A minibinder for a fungal aminodeoxychorismate lyase

Our target is aminodeoxychorismate lyase from Sordariomycetes, an enzyme that helps make a precursor of folate. The site is mostly loops and strands, with a proline-rich stretch, a neighboring leucine and methionine, and several arginines.

Here is the target sequence: MATTTEAPLLLFTTLRYDPLLLPGFVSPTESSPFAPLYMLPYHRDRILRAATHFKWPAVVSLLSGDSGLETLSSFIFSSLSDEQRSHPNRIRVTVSEKGELGITISPAPQVPSTANFFPNSLPQPGTNIPSLCLMGTSTPFEVLVDTQRSKKSAYTHFKTTKRQIYDEARKRHGIALTDRKEVLIVSEDGEVMEGSIATPYFWRDGRWVTPPVGEGEGETEGDWGSGGNAGTTRRWALERGIAVEQVVRANSLVDEEECWLSNGGRGFYFGKVKLG

And here is our starting binder, 73 residues long: NEALESAKKLVEIASSKSYFRAYMMELAKAMKLDVDEVRDLVDKHSNSEVVEILYDKYGEKVLNGMDSLFDIQ

The two are predicted to dock like this:
């Protein structure tokens, strides 16, 4: 019997819970039967795709279909206290190979509006960006480019607790949890894969583009596009035509170019590339 | 100064004291501040006053931290 020193692999997803996502605060086209959870069905689908790839039948059985989505929803809601339900939270759900769900719940920043969660479009470069950031700051996130290339793998394409590539990239650039900074992960082919915590969007050919990951159905080994994760807000943006997939070469990036970022906690937010 | 006033308004309008306390305790840990000192400030002052006191002491890092602390990993 072979022994290993590595911790067991878990699949996970992190999503925002926010009372502002309830009907009455968002438009009918933005509403969800799983409000106040931000994009829950996409989160379930993302875990399920990873479980299928890693051949975790207990997780596939647990989370498949409408009943699986109800299982995930009920697990999250039953874990929230009455007080937690009254304000925004960041929710991290883990699942083991045996189908054991875990959860961590933390307060998330309150936002002045829901404008960043379901944008109709992203502003073109050169548009005055009003102070739409959380906490009222208009300062864009600084978007750095990693100096070390990373291999494309199941651990860049699927969201798992094996995150050393992302953690090391952030450490290499001195990014603290409290910094308004991102670092773009670059494949060995010189293509932007994704950010360390967010999906990036760049302006190319008169449109917003995001690195390809295999049309969100990257079930085929070795066809993972530029190698990044098929993020939940990314999928939402593509389905609505807000962005399209296109390879972004790291050497095409220009200092101070405007970009956008998205993830399941902040929604969509403004960035600028910083080279040098 | 505009960012500070915006943050003060947001925490005053939208935050219960218990939520704000939990939020500021996590911020203090992430910024490696004296957690007991921050707890004392939260217990003794309004939410907007706490933000202003910490901003006066630590500057723009407070606002950046409040905005960025809960980004998804």

Every structure and binding outcome that follows is computed, not measured.

At the outset, the binder's second helix lays Y19, Y23 and E26 along target P107 to Q110. Its fifth helix brings F70 to the same stretch, while binder D67 and D71 form salt bridges with target arginines.

We begin with I72G, in the binder's tail, where the isoleucine grazes target R90 and I197. Predicted binding stays put, so we keep the starting design. The glycine still brushes I197, and binder S16 gains a hydrogen bond to target E83. The isoleucine probably contributes little in this setting.

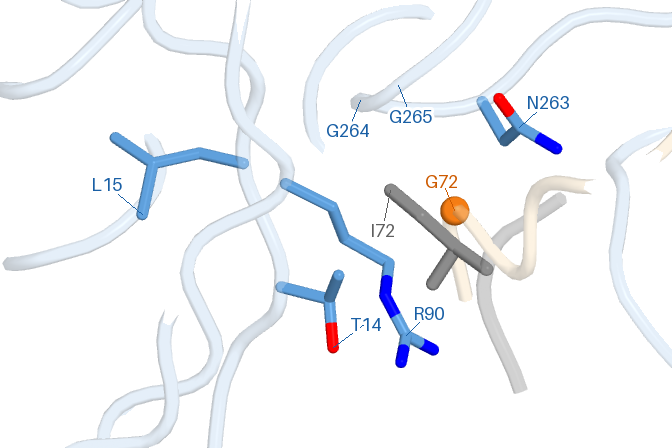
The I72G swap, with the old residue in gray, the new in orange, and target residues including T14 and R90 in blue. Here and below, any dashes link polar atoms that lie close in one sampled model; the text goes by what most predictions agree on, which may be fewer bonds.

The next candidate pairs Y23L with G65A. Binder Y23 rests on target P109, and G65, in the fifth helix, just reaches target T178. The modelled interaction gains strength, and both swaps go forward. The leucine spreads across target P107, A108 and P109, the alanine settles on T178, and binder F70 trades target R90 for R16 and V111. Better nonpolar packing may outweigh the hydrogen bonds that binder A14 and S15 lose to target Q110, though we cannot credit either swap alone.

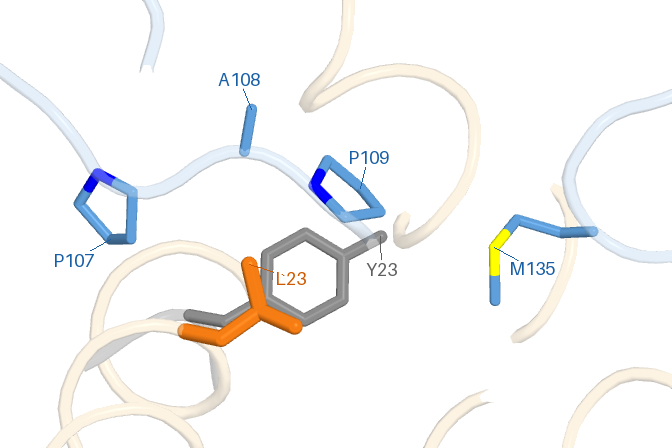
Y23L beside target P107, A108, P109 and M135.

Now take A22S, in the second helix, where the alanine sits against target P107. Predicted engagement remains about steady, and we keep alanine. Serine only skims the proline, which suggests that a snug fit here is dispensable.

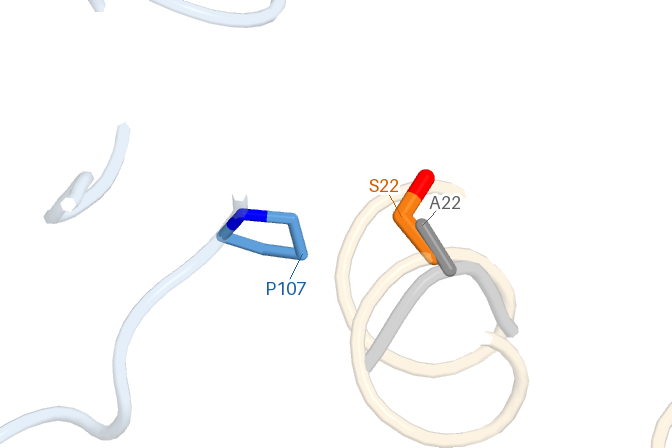
A22S beside target P107.

In the fifth helix, S68G removes a serine that lightly touches target R90, L177, T178 and R266. The computed call is that binding is flat, so serine stays. Glycine retains faint contact with L177 and R266, while binder D71 exchanges a backbone hydrogen bond to target R90 for contact with target I197. The serine side chain seems to carry little load.

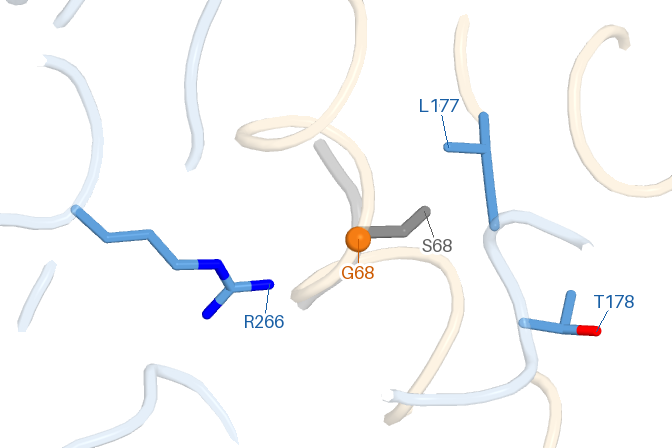
S68G with target L177, T178 and R266.

Next come F70E and Q73I together. Binder F70 nestles among target R16, P109, V111, L134, M135 and R266, while the terminal Q73 grazes target L177 and I197. Predicted affinity decreases, and we take neither swap. The glutamate makes salt bridges with R16 and R266 but lets go of V111, L134 and M135, and the isoleucine leans on I197. New charge pairs may not repay the loss of a ring against that hydrophobic patch.

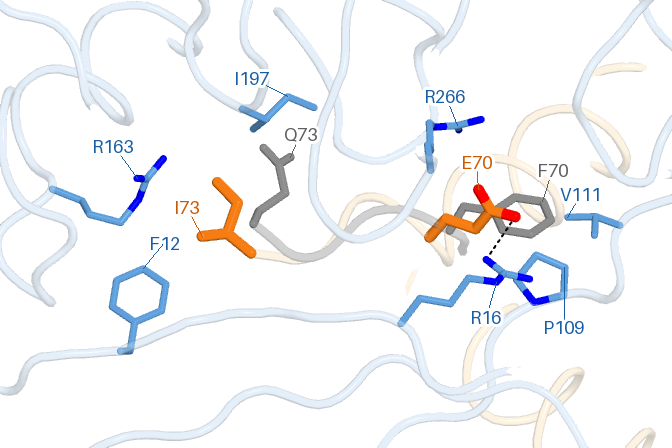
F70E and Q73I with target R16, P109, V111, I197 and R266.

We return to I72G. In the best design so far, binder I72 lies against target T14, R90 and R92. This time predicted binding goes up, and we adopt the glycine. It only brushes R90, but binder A14 regains its backbone hydrogen bond to target Q110, and binder D71 trades its backbone bond to R90 for contact with target I197. Perhaps a smaller, more flexible tail lets this version of the binder seat better. A swap's effect can depend on the sequence around it.

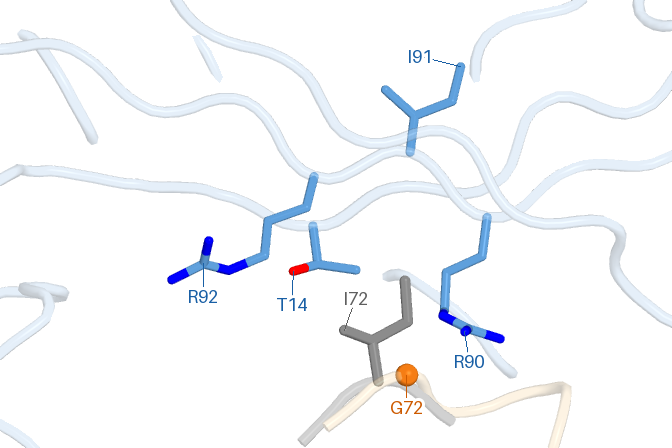
I72G with target T14, R90, I91 and R92.

Our next candidate combines S16T, A30L, M66F and F70Y. Binder S16, in a loop, skims target E83, and A30, in the second helix, skims target L177 and T178. In the fifth helix, M66 contacts target M135, and F70 contacts target R16, P109, V111, L134 and R266. The modelled interaction gains strength over the best design so far, and all four swaps go forward. Binder T16 and L30 remain peripheral, but F66 now spans P109 and M135. Y70 keeps most of the ring's contacts and hydrogen bonds to the backbone of target Q110. The first helix also engages more, through S6, L10 and I13. The two aromatics are plausible contributors, although neither is tested alone.

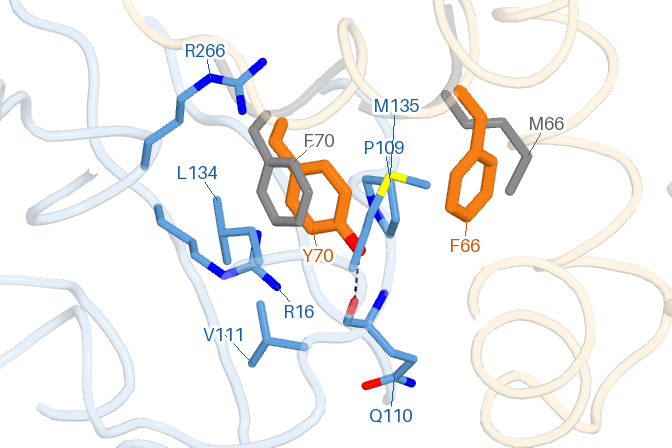
F70Y and M66F with target P109, Q110, V111, L134 and M135.

In the first helix, S6L replaces a serine that hydrogen bonds to the backbone of target M135. Engagement is predicted to hold roughly steady, and we keep serine. Leucine finds no lasting partner, and binder L10 slips off target V111 and M135. Apparently this edge of the interface is forgiving.

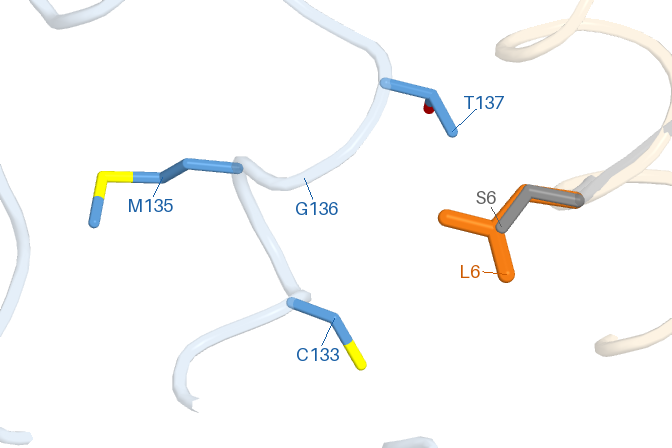
S6L near target C133, M135, G136 and T137.

Consider L69Q, in the fifth helix. The leucine rests on target P109, and its backbone hydrogen bonds to target R90. Here the computed call is that binding is sharply down, so leucine stays. Glutamine keeps both interactions, so the contacts don't explain the drop. One possibility is the cost of withdrawing a polar amide from water to place it against proline.

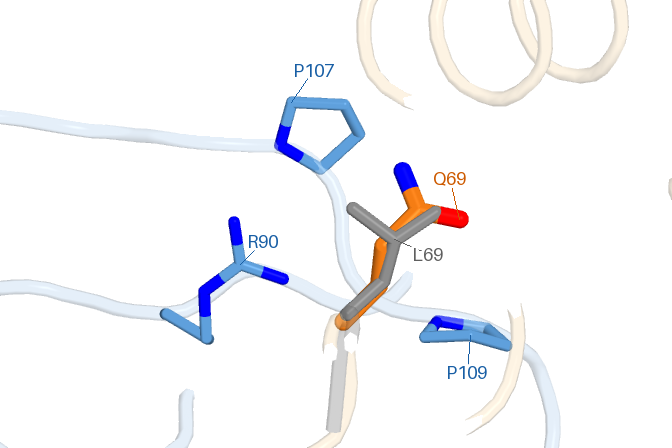
L69Q with target R90, P107 and P109.

Now we have E2Q, S6Y, D67E and Y70T. In the first helix, E2 grazes target G136 and S6 bonds to target M135. Binder D67 forms salt bridges with target R180 and R266, and Y70 covers the patch around target V111. Predicted affinity decreases greatly, and we discard the set. Binder Q2 has no steady contact, while Y6 lies on target P112, M135 and G136. E67 keeps both salt bridges but loses a backbone hydrogen bond to R266. T70 reaches only target P109 and L134, without the bond to Q110. Losing the ring is a likely cause, though the other swaps may share the blame.

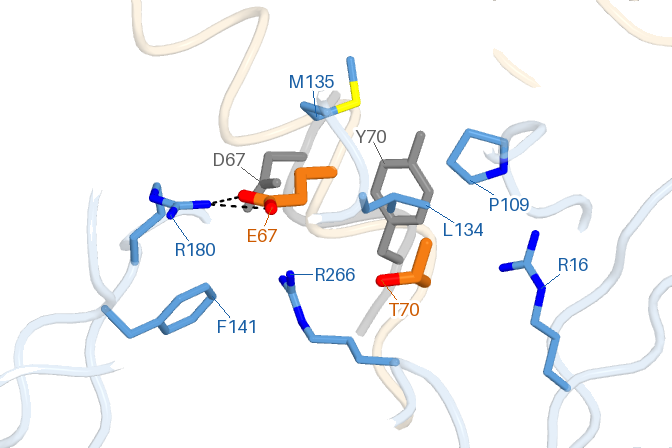
Y70T and D67E with target P109, L134, M135, R180 and R266.

Another candidate carries E2I, S18T, L69I and D71H. Binder E2 skims target G136, and S18, in the second helix, hydrogen bonds to target E83. Binder L69 and D71 both make backbone bonds to target R90, with L69 also on target P109 and D71 paired with target R266. Expected binding goes far down, and none is kept. I2 has no stable partner, T18 touches E83 without the hydrogen bond, I69 merely brushes target L177, and H71 rests on target I197. Losing the hold on both arginines and P109 could well account for the fall.

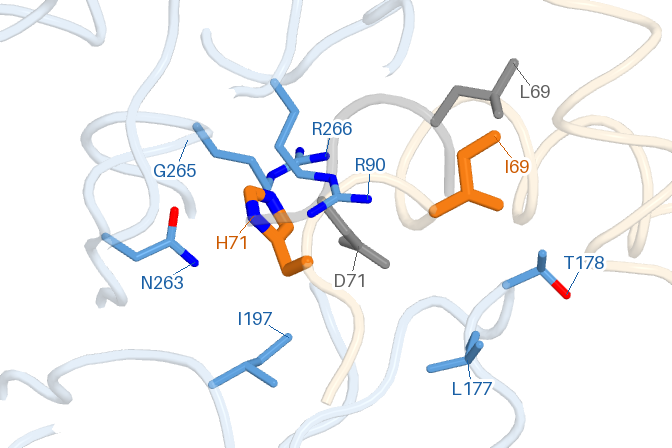
D71H and L69I with target R90, L177, I197 and R266.

Back in the second helix, we try Y19L with A22Y. Binder Y19 lies against target H87, P107 and Q110, hydrogen bonds to the backbones of target A108 and Q110, and makes a backbone bond to target E83. Binder A22 sits on P107. The modelled interaction loses much of its strength, and we leave both swaps behind. The binder cannot be placed reliably, so we have no new contacts to read. Leucine lacks the ring and hydroxyl, and a tyrosine at 22 might crowd the proline.

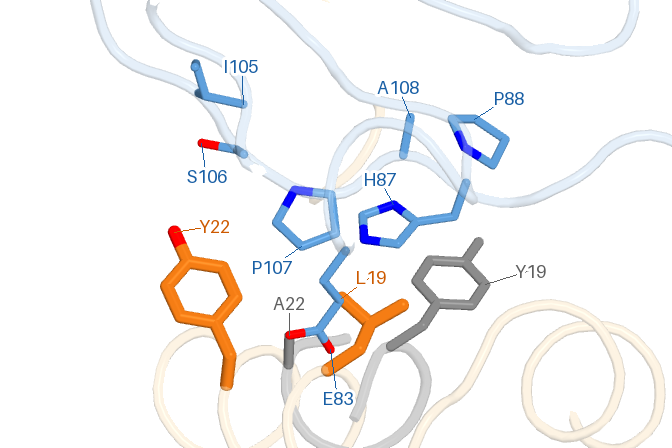
Y19L and A22Y with target E83, H87, P107 and A108.

S18N with Y19R changes that same tyrosine, along with the serine bonded to target E83. Predicted engagement fades badly, and neither swap is adopted. Again there is no trustworthy bound arrangement. A flexible, charged arginine may be a poor stand-in for the ring, but we cannot separate its effect from the asparagine's.

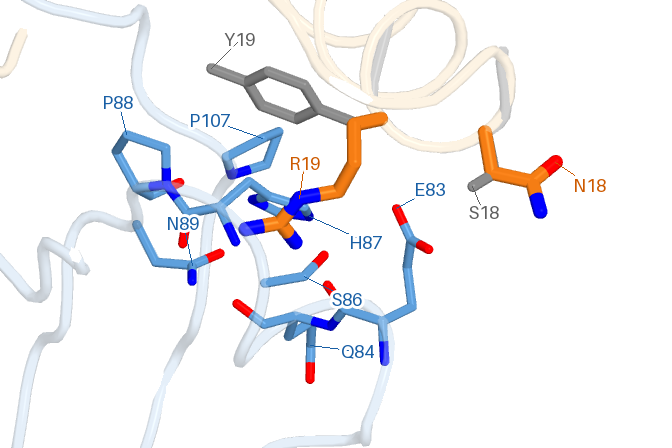
Y19R and S18N laid onto the earlier design's pose, near target E83, H87, P88 and P107.

Now take E2D, E26I, A65S and Y70R. Binder E2 and A65 graze target G136 and T178 respectively, E26 leans on target P107, and Y70 covers its hydrophobic patch while bonding to target Q110. The computed call is that binding is steeply down, and we drop the set. The binder's placement is too uncertain to give contacts. Arginine at 70 might both forfeit the ring's packing and repel target R266, although three other swaps accompany it.

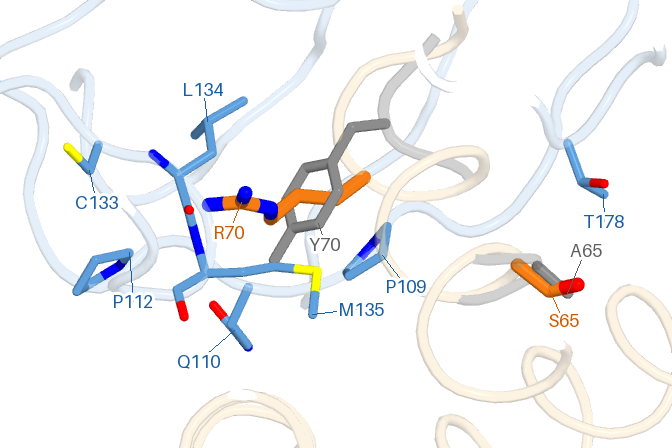
Y70R and A65S laid onto the earlier design's pose, near target P109, Q110, L134, M135 and T178.

Our best design overall therefore carries S16T, Y23L, A30L, G65A, M66F, F70Y and I72G. It is predicted to bind far better than the start, with a confidently modelled interface.

Here is its sequence: NEALESAKKLVEIASTKSYFRALMMELAKLMKLDVDEVRDLVDKHSNSEVVEILYDKYGEKVLNAFDSLYDGQ

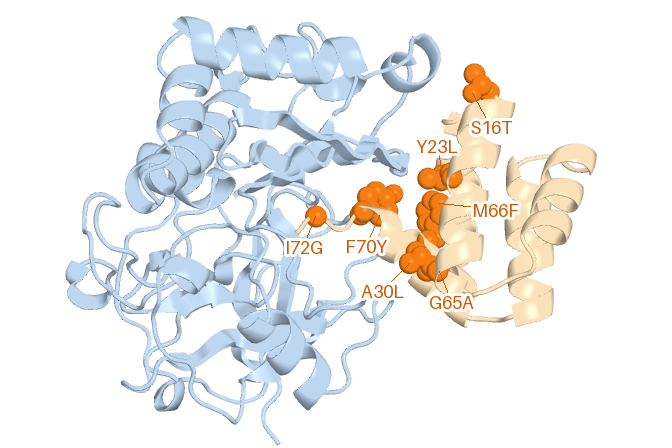
The whole final complex, with the target pale blue, the binder pale orange, and side chains that differ from the start as orange spheres.

So what does this target want? The predictions favor nonpolar and aromatic side chains over target P107 to V111, L134 and M135. On the binder, that means leucines at 23 and 69, phenylalanine at 66, and tyrosines at 19 and 70, whose hydroxyls can reach the target backbone. They also favor keeping binder D67 and D71 facing the target's arginines, S18 facing target E83 and, in the later design, glycine at 72. Binder positions 6, 22 and 68 tolerate the single swaps tried.

The clearest thing to avoid is a polar glutamine at 69. Every candidate that removes the ring at 19 or 70 is also predicted to bind worse, even when salt bridges appear. Those swaps always come with others, but the pattern favors keeping both rings.